The binder covers a face of beta strands and adjoining loops on a Streptomyces lipoprotein, a surface where exposed aromatic rings lie among serines and charged side chains. Every structure and every verdict on binding here comes from computation, and none from experiment.

Target sequence: MTFPAFRTYVTSLLTAGSLTAAAVSLTGCGLLGPSYDVKLEVAGPGSADIVYSFSGDNSGKTAVGQKLPWTKAQNVGFGFNEVSVNHPEPGTTCRIYVDDKLKDEQTKPDAKGYLSCYASLKR

Starting 65-residue minibinder: DDIDEEMYYALKRLLDYVAENDGDDDFDDEDYFQAAARYFREYSDLDTNEFIRAAKLFDYIYFND

The binder meets this surface mainly with helices 2 and 3. Each variant is built on and compared with the current lead, which at first is the starting design. Target residues are always marked as such; all others belong to the binder.

## Variant 1

Q: With T to D at position 48 and D to Q at position 59, would the binder hold the target more firmly?

A: No, it is predicted to hold about as firmly, so neither mutation is kept. In helix 3, D48 still touches target V51 and adds a hydrogen bond to target Y114. Q59 preserves the aspartate's contacts with target G79, F80 and S120 and also bonds to the backbone of target L121. The added bonds bring no net gain.

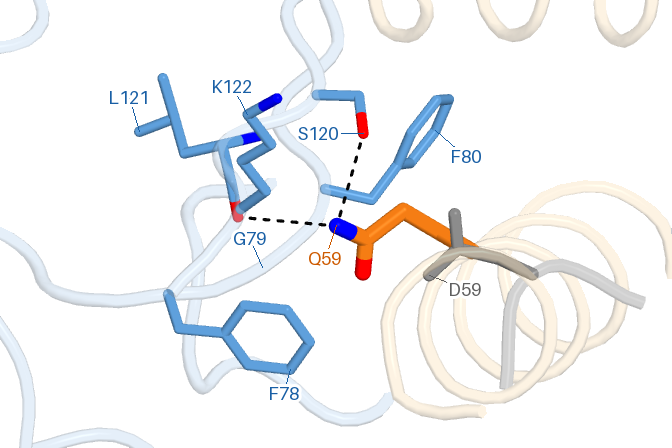
D to Q at position 59 near target F80, S120 and L121, with the old side chain gray, the new one orange and target residues blue. Only one of the repeated predictions is pictured each time, with dashes for its possible hydrogen bonds; the text counts only contacts that most of the models share.

## Variant 2

Q: F to L at position 51, A to P at position 55 and L to K at position 57: good idea or bad?

A: Bad; predicted binding drops. In the current lead, F51 rests on target Y118 and A55 on target F80, while L57 has no regular partner. The variant cannot be placed reliably. Proline may distort helix 3, though its effect is not isolated.

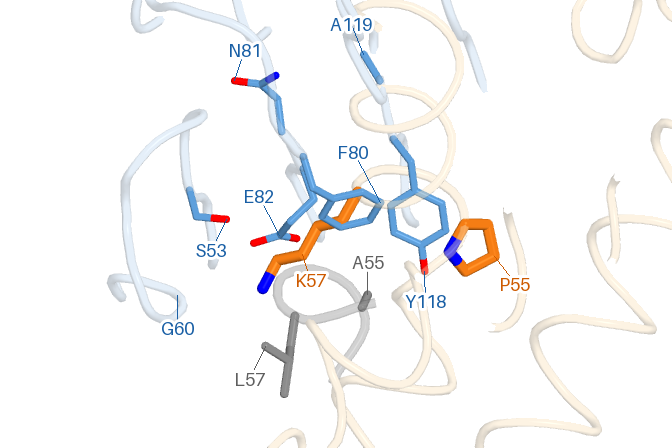
L to K at position 57 and A to P at position 55, overlaid on the earlier pose near target F80 and Y118.

## Variant 3

Q: Should I prioritize Y to K at position 8, Y to H at position 60 and I to G at position 61?

A: No, computed binding falls, and the binding position becomes uncertain. Of the original residues, only I61 consistently touches the target, at its F6. Glycine removes that side chain and may also loosen helix 3.

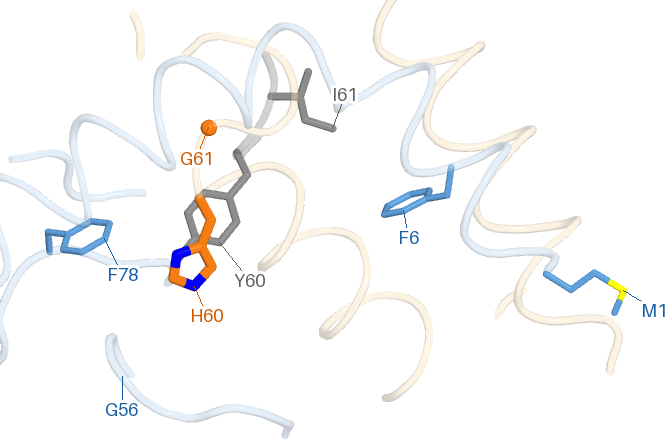
I to G at position 61 and Y to H at position 60, with target F6 and F78.

## Variant 4

Q: True or false: a variant with Q to V at position 34, A to I at position 37 and S to V at position 44 binds about as well as the current lead?

A: False; it is predicted to bind better and becomes the current lead. In helix 2, A37 only grazes target Y118, whereas I37 lies against both target F80 and Y118. V34 keeps touching target Y118 but gives up glutamine's hydrogen bond to the target S120 backbone. Loop residue 44 retains its backbone bond to target K112. Covering the aromatic rings with nonpolar side chains plausibly outweighs the lost bond.

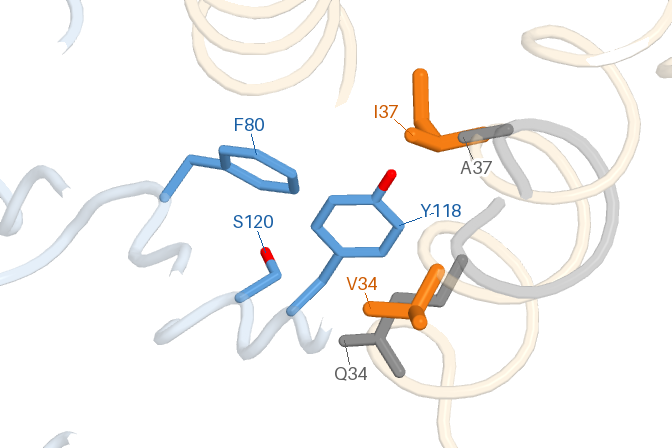
Q to V at position 34 and A to I at position 37, with target F80, Y118 and S120.

## Variant 5

Q: What happens with L to F at position 46, N to L at position 49 and I to Y at position 52?

A: Predicted binding deteriorates sharply, and no dependable complex emerges. In the current lead, L46 brushes target Y114, N49 bonds to the target G60 backbone, and I52 fits against target S59, G60 and E82. Leucine's side chain cannot hydrogen-bond, and tyrosine may be too bulky for that fit.

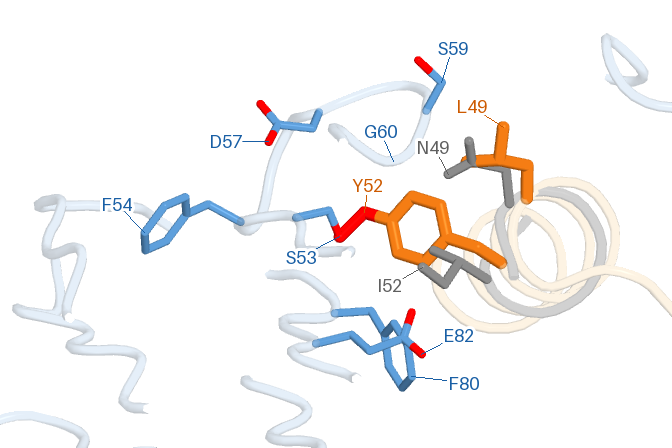
I to Y at position 52 and N to L at position 49, with target S59, G60 and E82.

## Variant 6

Q: Which binds more strongly, the current lead or a variant with Y to L at position 8 and V to F at position 18?

A: Neither; they look equivalent in the model, and the lead stays. Both positions lie in helix 1 and make no lasting contact with the target before or after.

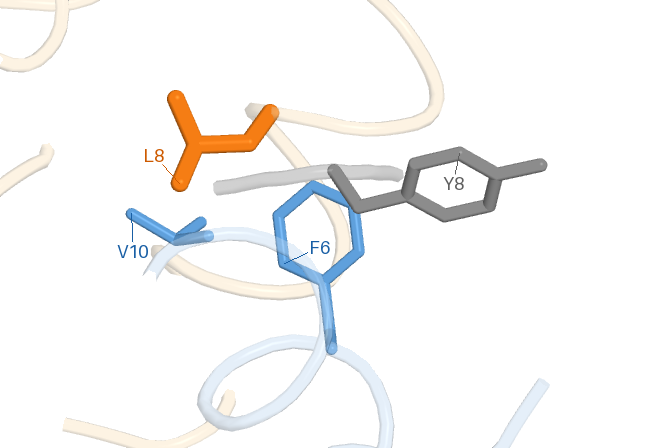
Y to L at position 8, with target F6 and V10.

## Variant 7

Q: Would D to H at position 22 and I to V at position 37 give a firmer hold?

A: No, the expected hold is about the same, and I37 stays. Loop position 22 remains off the interface. The shorter V37 touches target F80 but no longer target Y118, suggesting that a smaller branched side chain can suffice here.

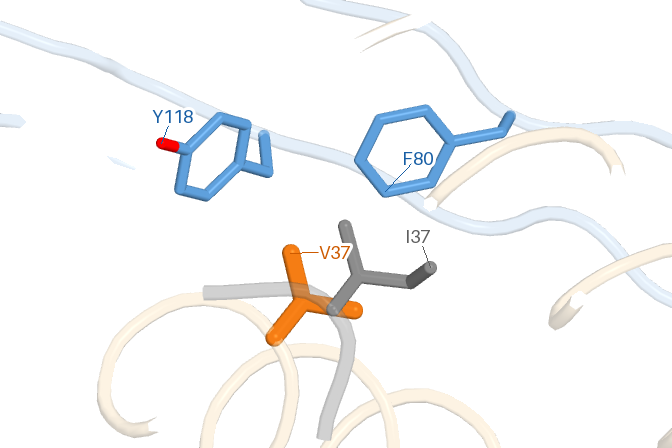
I to V at position 37, with target F80 and Y118.

## Variant 8

Q: L to F at position 11 with N to Q at position 49: good idea or bad?

A: Good; predicted affinity rises greatly, and both mutations are carried forward. Q49 in helix 3 keeps asparagine's bond to the target G60 backbone and, being longer, also nestles against that residue. Position 11 stays off the interface but could alter how the helices fit together. The binder shifts on the target, and neither mutation can take sole credit.

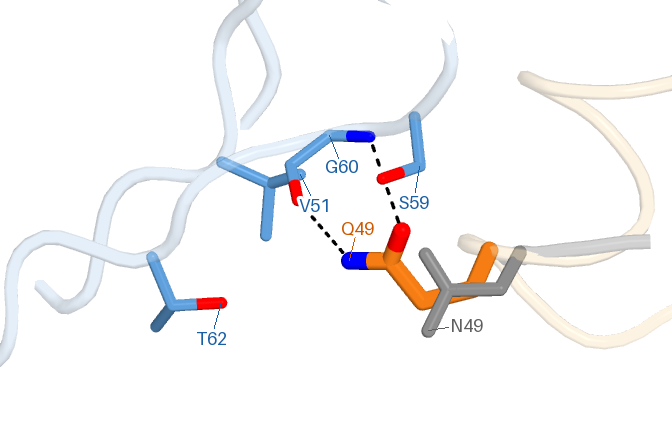
N to Q at position 49, with target S59, G60 and T62.

## Variant 9

Q: Does a binder with Y to G at position 9 and G to K at position 23 deserve priority?

A: Yes, modelled binding rises, making this the current lead. Neither position 9 in helix 1 nor loop position 23 engages the target before or after. The binder resettles and D31 gains a salt bridge to target K103, but the contacts offer no direct explanation.

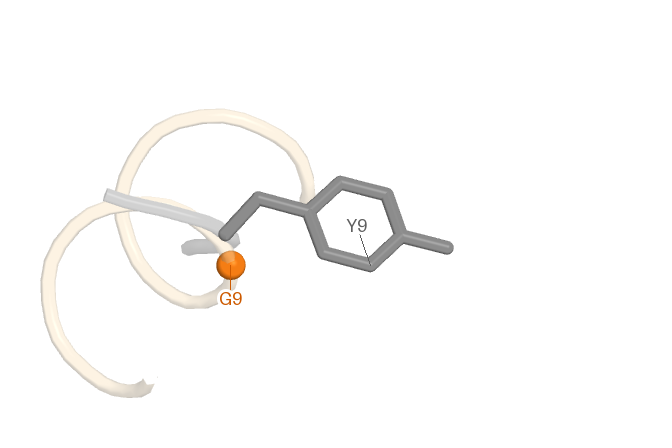
Y to G at position 9, with no target residue close enough to draw.

## Variant 10

Q: True or false: A to I at position 10 with D to G at position 26 leaves binding about equal?

A: True, by prediction, so the lead is unchanged. Neither site engages the target in either form. Elsewhere, F33 gains contact with target S120, while T48 loses a hydrogen bond to target Y114 that the current lead has.

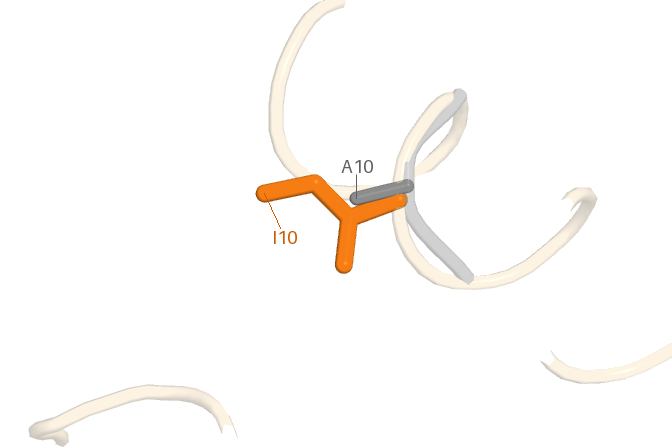
A to I at position 10, with no target residue in drawing range.

## Variant 11

Q: How does binding respond to V to I at position 34, Y to P at position 43 and D to E at position 59?

A: It is predicted to weaken. I34 extends its reach from target Y118 to target F80, A119 and S120, and E59 keeps the aspartate's partners, so these contacts do not explain the loss. Position 43 has no target partner, but proline may disturb the end of helix 2. Links to target K103 and Y114, from D31 and T48, also disappear.

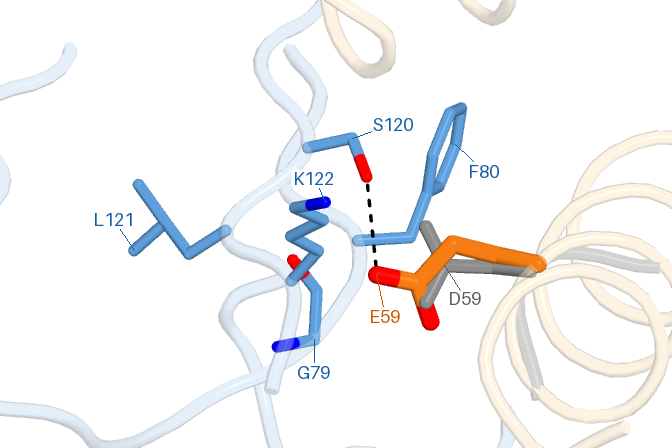
D to E at position 59, with target G79, F80 and S120.

## Variant 12

Q: How does Y to F at position 43 with K to L at position 56 rank against the current lead?

A: The lead is computed to bind more strongly. Its K56, in helix 3, hydrogen-bonds to target S53 and the backbones of target F54, D57 and F80. Leucine occupies much the same spot but makes none of these bonds, the likeliest cause of the decline. F43 merely skims target K112.

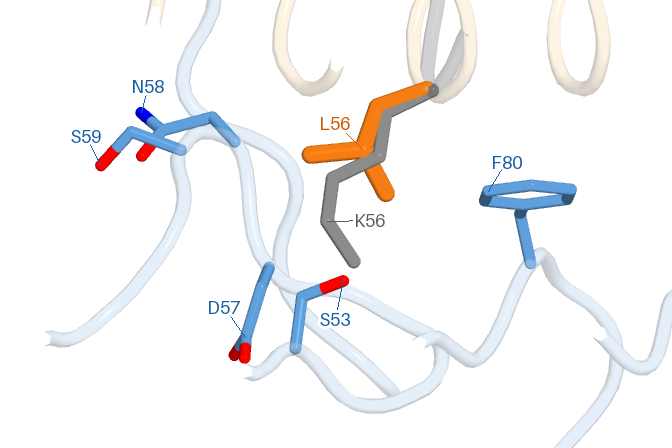
K to L at position 56, with target S53, D57 and F80.

## Variant 13

Q: Would the binder grip more firmly with D to E at position 31, T to D at position 48 and R to K at position 53?

A: No, about as firmly in the model, and the lead stands. E31 loses the salt bridge to target K103, D48 adds packing against target Y114, and K53 touches target S59 where arginine grazed target N58. D29 and F63 both let go of target K122. Either the changes offset each other or these contacts matter little.

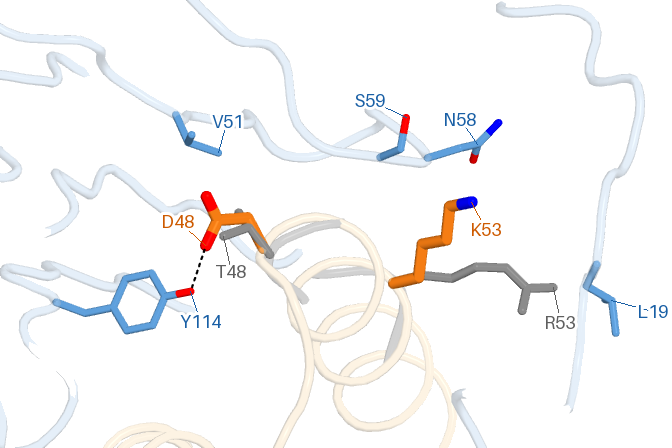
T to D at position 48 and R to K at position 53, with target V51, S59 and Y114.

## Variant 14

Q: Is it a good idea to combine F to W at position 33, R to Q at position 41 and E to T at position 42?

A: No; predicted binding drops steeply, leaving no trustworthy placement. In the current lead's helix 2, F33 meets target F80, while R41 lies along target Y114 and bonds to target S116 and Y118. The backbones of R41 and E42 bond to target K112. Glutamine may lack the reach and tryptophan may crowd the site, but their effects cannot be separated.

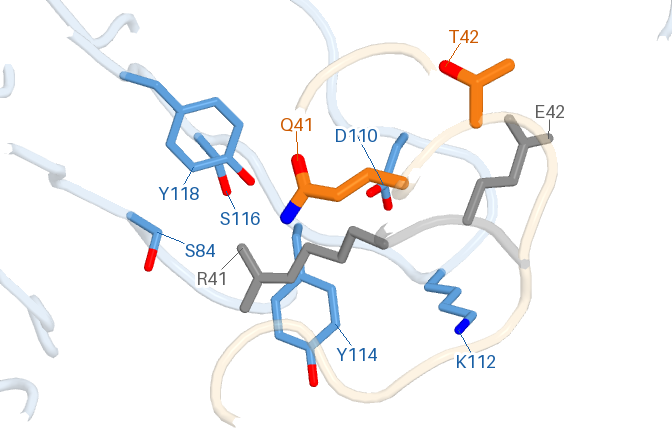
R to Q at position 41 and E to T at position 42, overlaid on the earlier pose near target K112, Y114 and Y118.

## Variant 15

Q: Should I favor a binder with E to W at position 30 and R to I at position 41?

A: No, expected binding falls a long way, and the model finds no convincing arrangement. Tryptophan replaces an acid lying against target S120 and K122. Isoleucine cannot supply arginine's bonds to target S116 and Y118. Both variants that replace R41 fare badly, which suggests that it matters, although neither changes it alone.

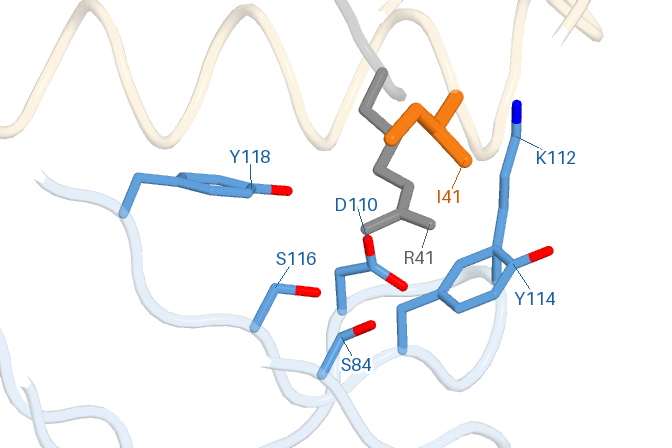
R to I at position 41, overlaid on the earlier pose near target Y114, S116 and Y118.

## Variant 16

Q: True or false: a variant with E to K at position 30 and F to H at position 33 matches the current lead?

A: False; it is predicted to bind far worse. K30 loses glutamate's contacts with target S120 and K122, perhaps repelled by the target lysine. H33 bonds to target S120 but gives up phenylalanine's contact with target F80, and I37 slips off target Y118. Both charge reversal and poorer cover of the rings may contribute.

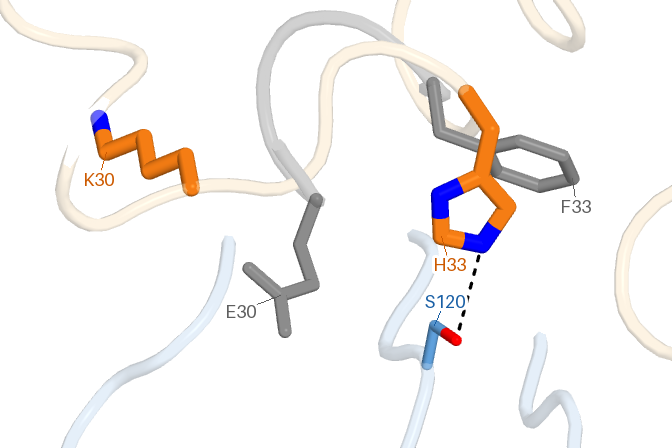
E to K at position 30 and F to H at position 33, with target S120.

## Variant 17

Q: What happens when the binder carries E to D at position 30 and F to T at position 63?

A: Modelled binding deteriorates. D30 retains contact with target S120 and K122 and even bonds to the latter's backbone. However, T63 loses phenylalanine's contact with target K122, and D29 loses its salt bridge there. Variant 13 tolerates both losses, so the shorter acid may be involved, but the contacts do not settle it.

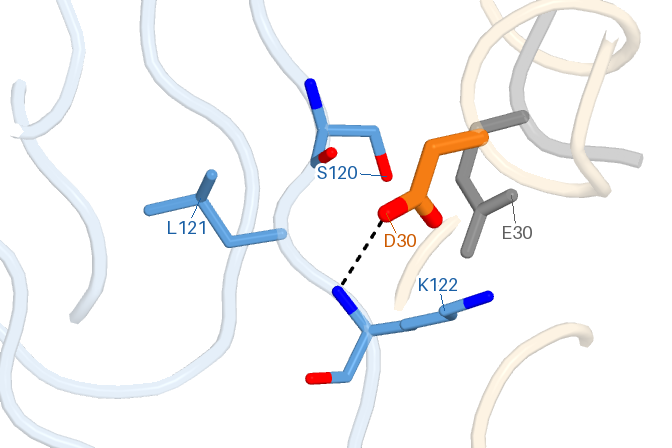
E to D at position 30, with target S120, L121 and K122.

## Variant 18

Q: Which is stronger, the current lead or a variant with K to V at position 23, A to V at position 55 and K to V at position 56?

A: The lead, by a wide predicted margin. Position 23 stays off the interface, and V55 touches target F80 as alanine does. V56 keeps only its contact with target F80, losing every hydrogen bond and the packing against target D57 and N58. As in variant 12, this points to a need for lysine's amino group.

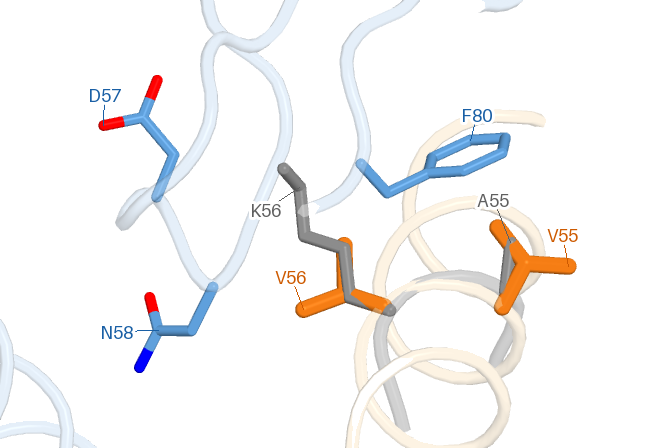
K to V at position 56 and A to V at position 55, with target D57, N58 and F80.

## Variant 19

Q: Would A to I at position 10, D to E at position 25 and Y to I at position 62 make the hold firmer?

A: Yes, it is predicted to be firmer, and all three are kept. These sites, in helix 1, a loop and helix 3 respectively, have no persistent target contact before or after. The binder shifts and F63 leaves target K122, which does not explain the gain. I10 also appears in variant 10 without benefit, so it cannot simply be credited.

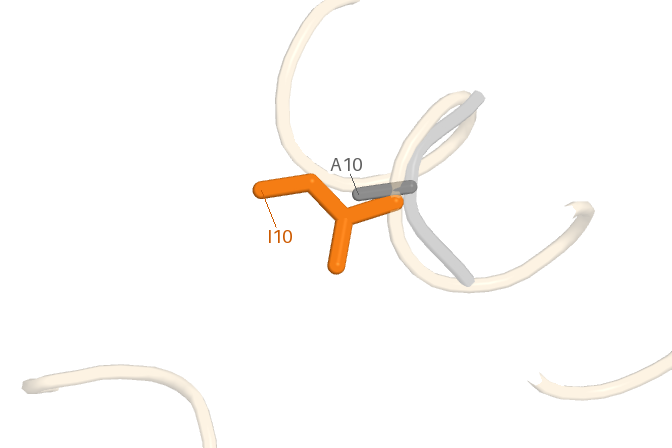
A to I at position 10, with no target residue near enough to show.

## What the target wants

Variant 19 is the best design overall. It accumulates the mutations of variants 4, 8, 9 and 19, has a confidently modelled interface, and is predicted to bind far better than the start.

Final sequence: DDIDEEMYGIFKRLLDYVAENDKDEDFDDEDYFVAAIRYFREYVDLDTQEFIRAAKLFDYIIFND

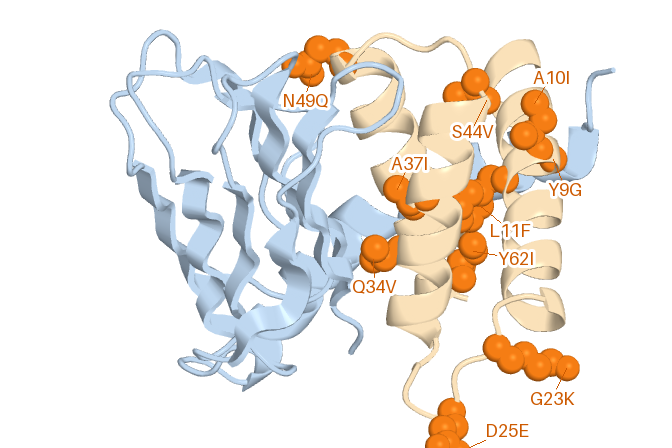
The final complex, with the target pale blue, the binder pale orange and side chains that differ from the start as orange spheres.

The predictions favor nonpolar cover for target F80 and Y118, supplied by F33, V34 and I37 in helix 2 and F51 and A55 in helix 3. Valine also serves at position 37. Nearby, branched I52 fits against the target loop at S59 and G60.

Around this patch, they favor long polar side chains: lysine at 56 for target S53 and nearby backbone oxygens, arginine at 41 for target S116 and Y118, glutamine at 49 for target G60, and glutamate at 30 beside target K122. Position 48 appears to accept threonine or aspartate, and position 59 aspartate or glutamine. Because the mutations come in groups, these preferences are inferences, and some gains arise away from the interface.

The predictions argue against proline in the contacting helices, aliphatic replacements for R41 or K56, a positive charge at 30, and bulkier rings at 33 or 52. They favor keeping the existing hydrogen bonds of R41 and K56, and the cover over the target's rings, above simply adding contacts.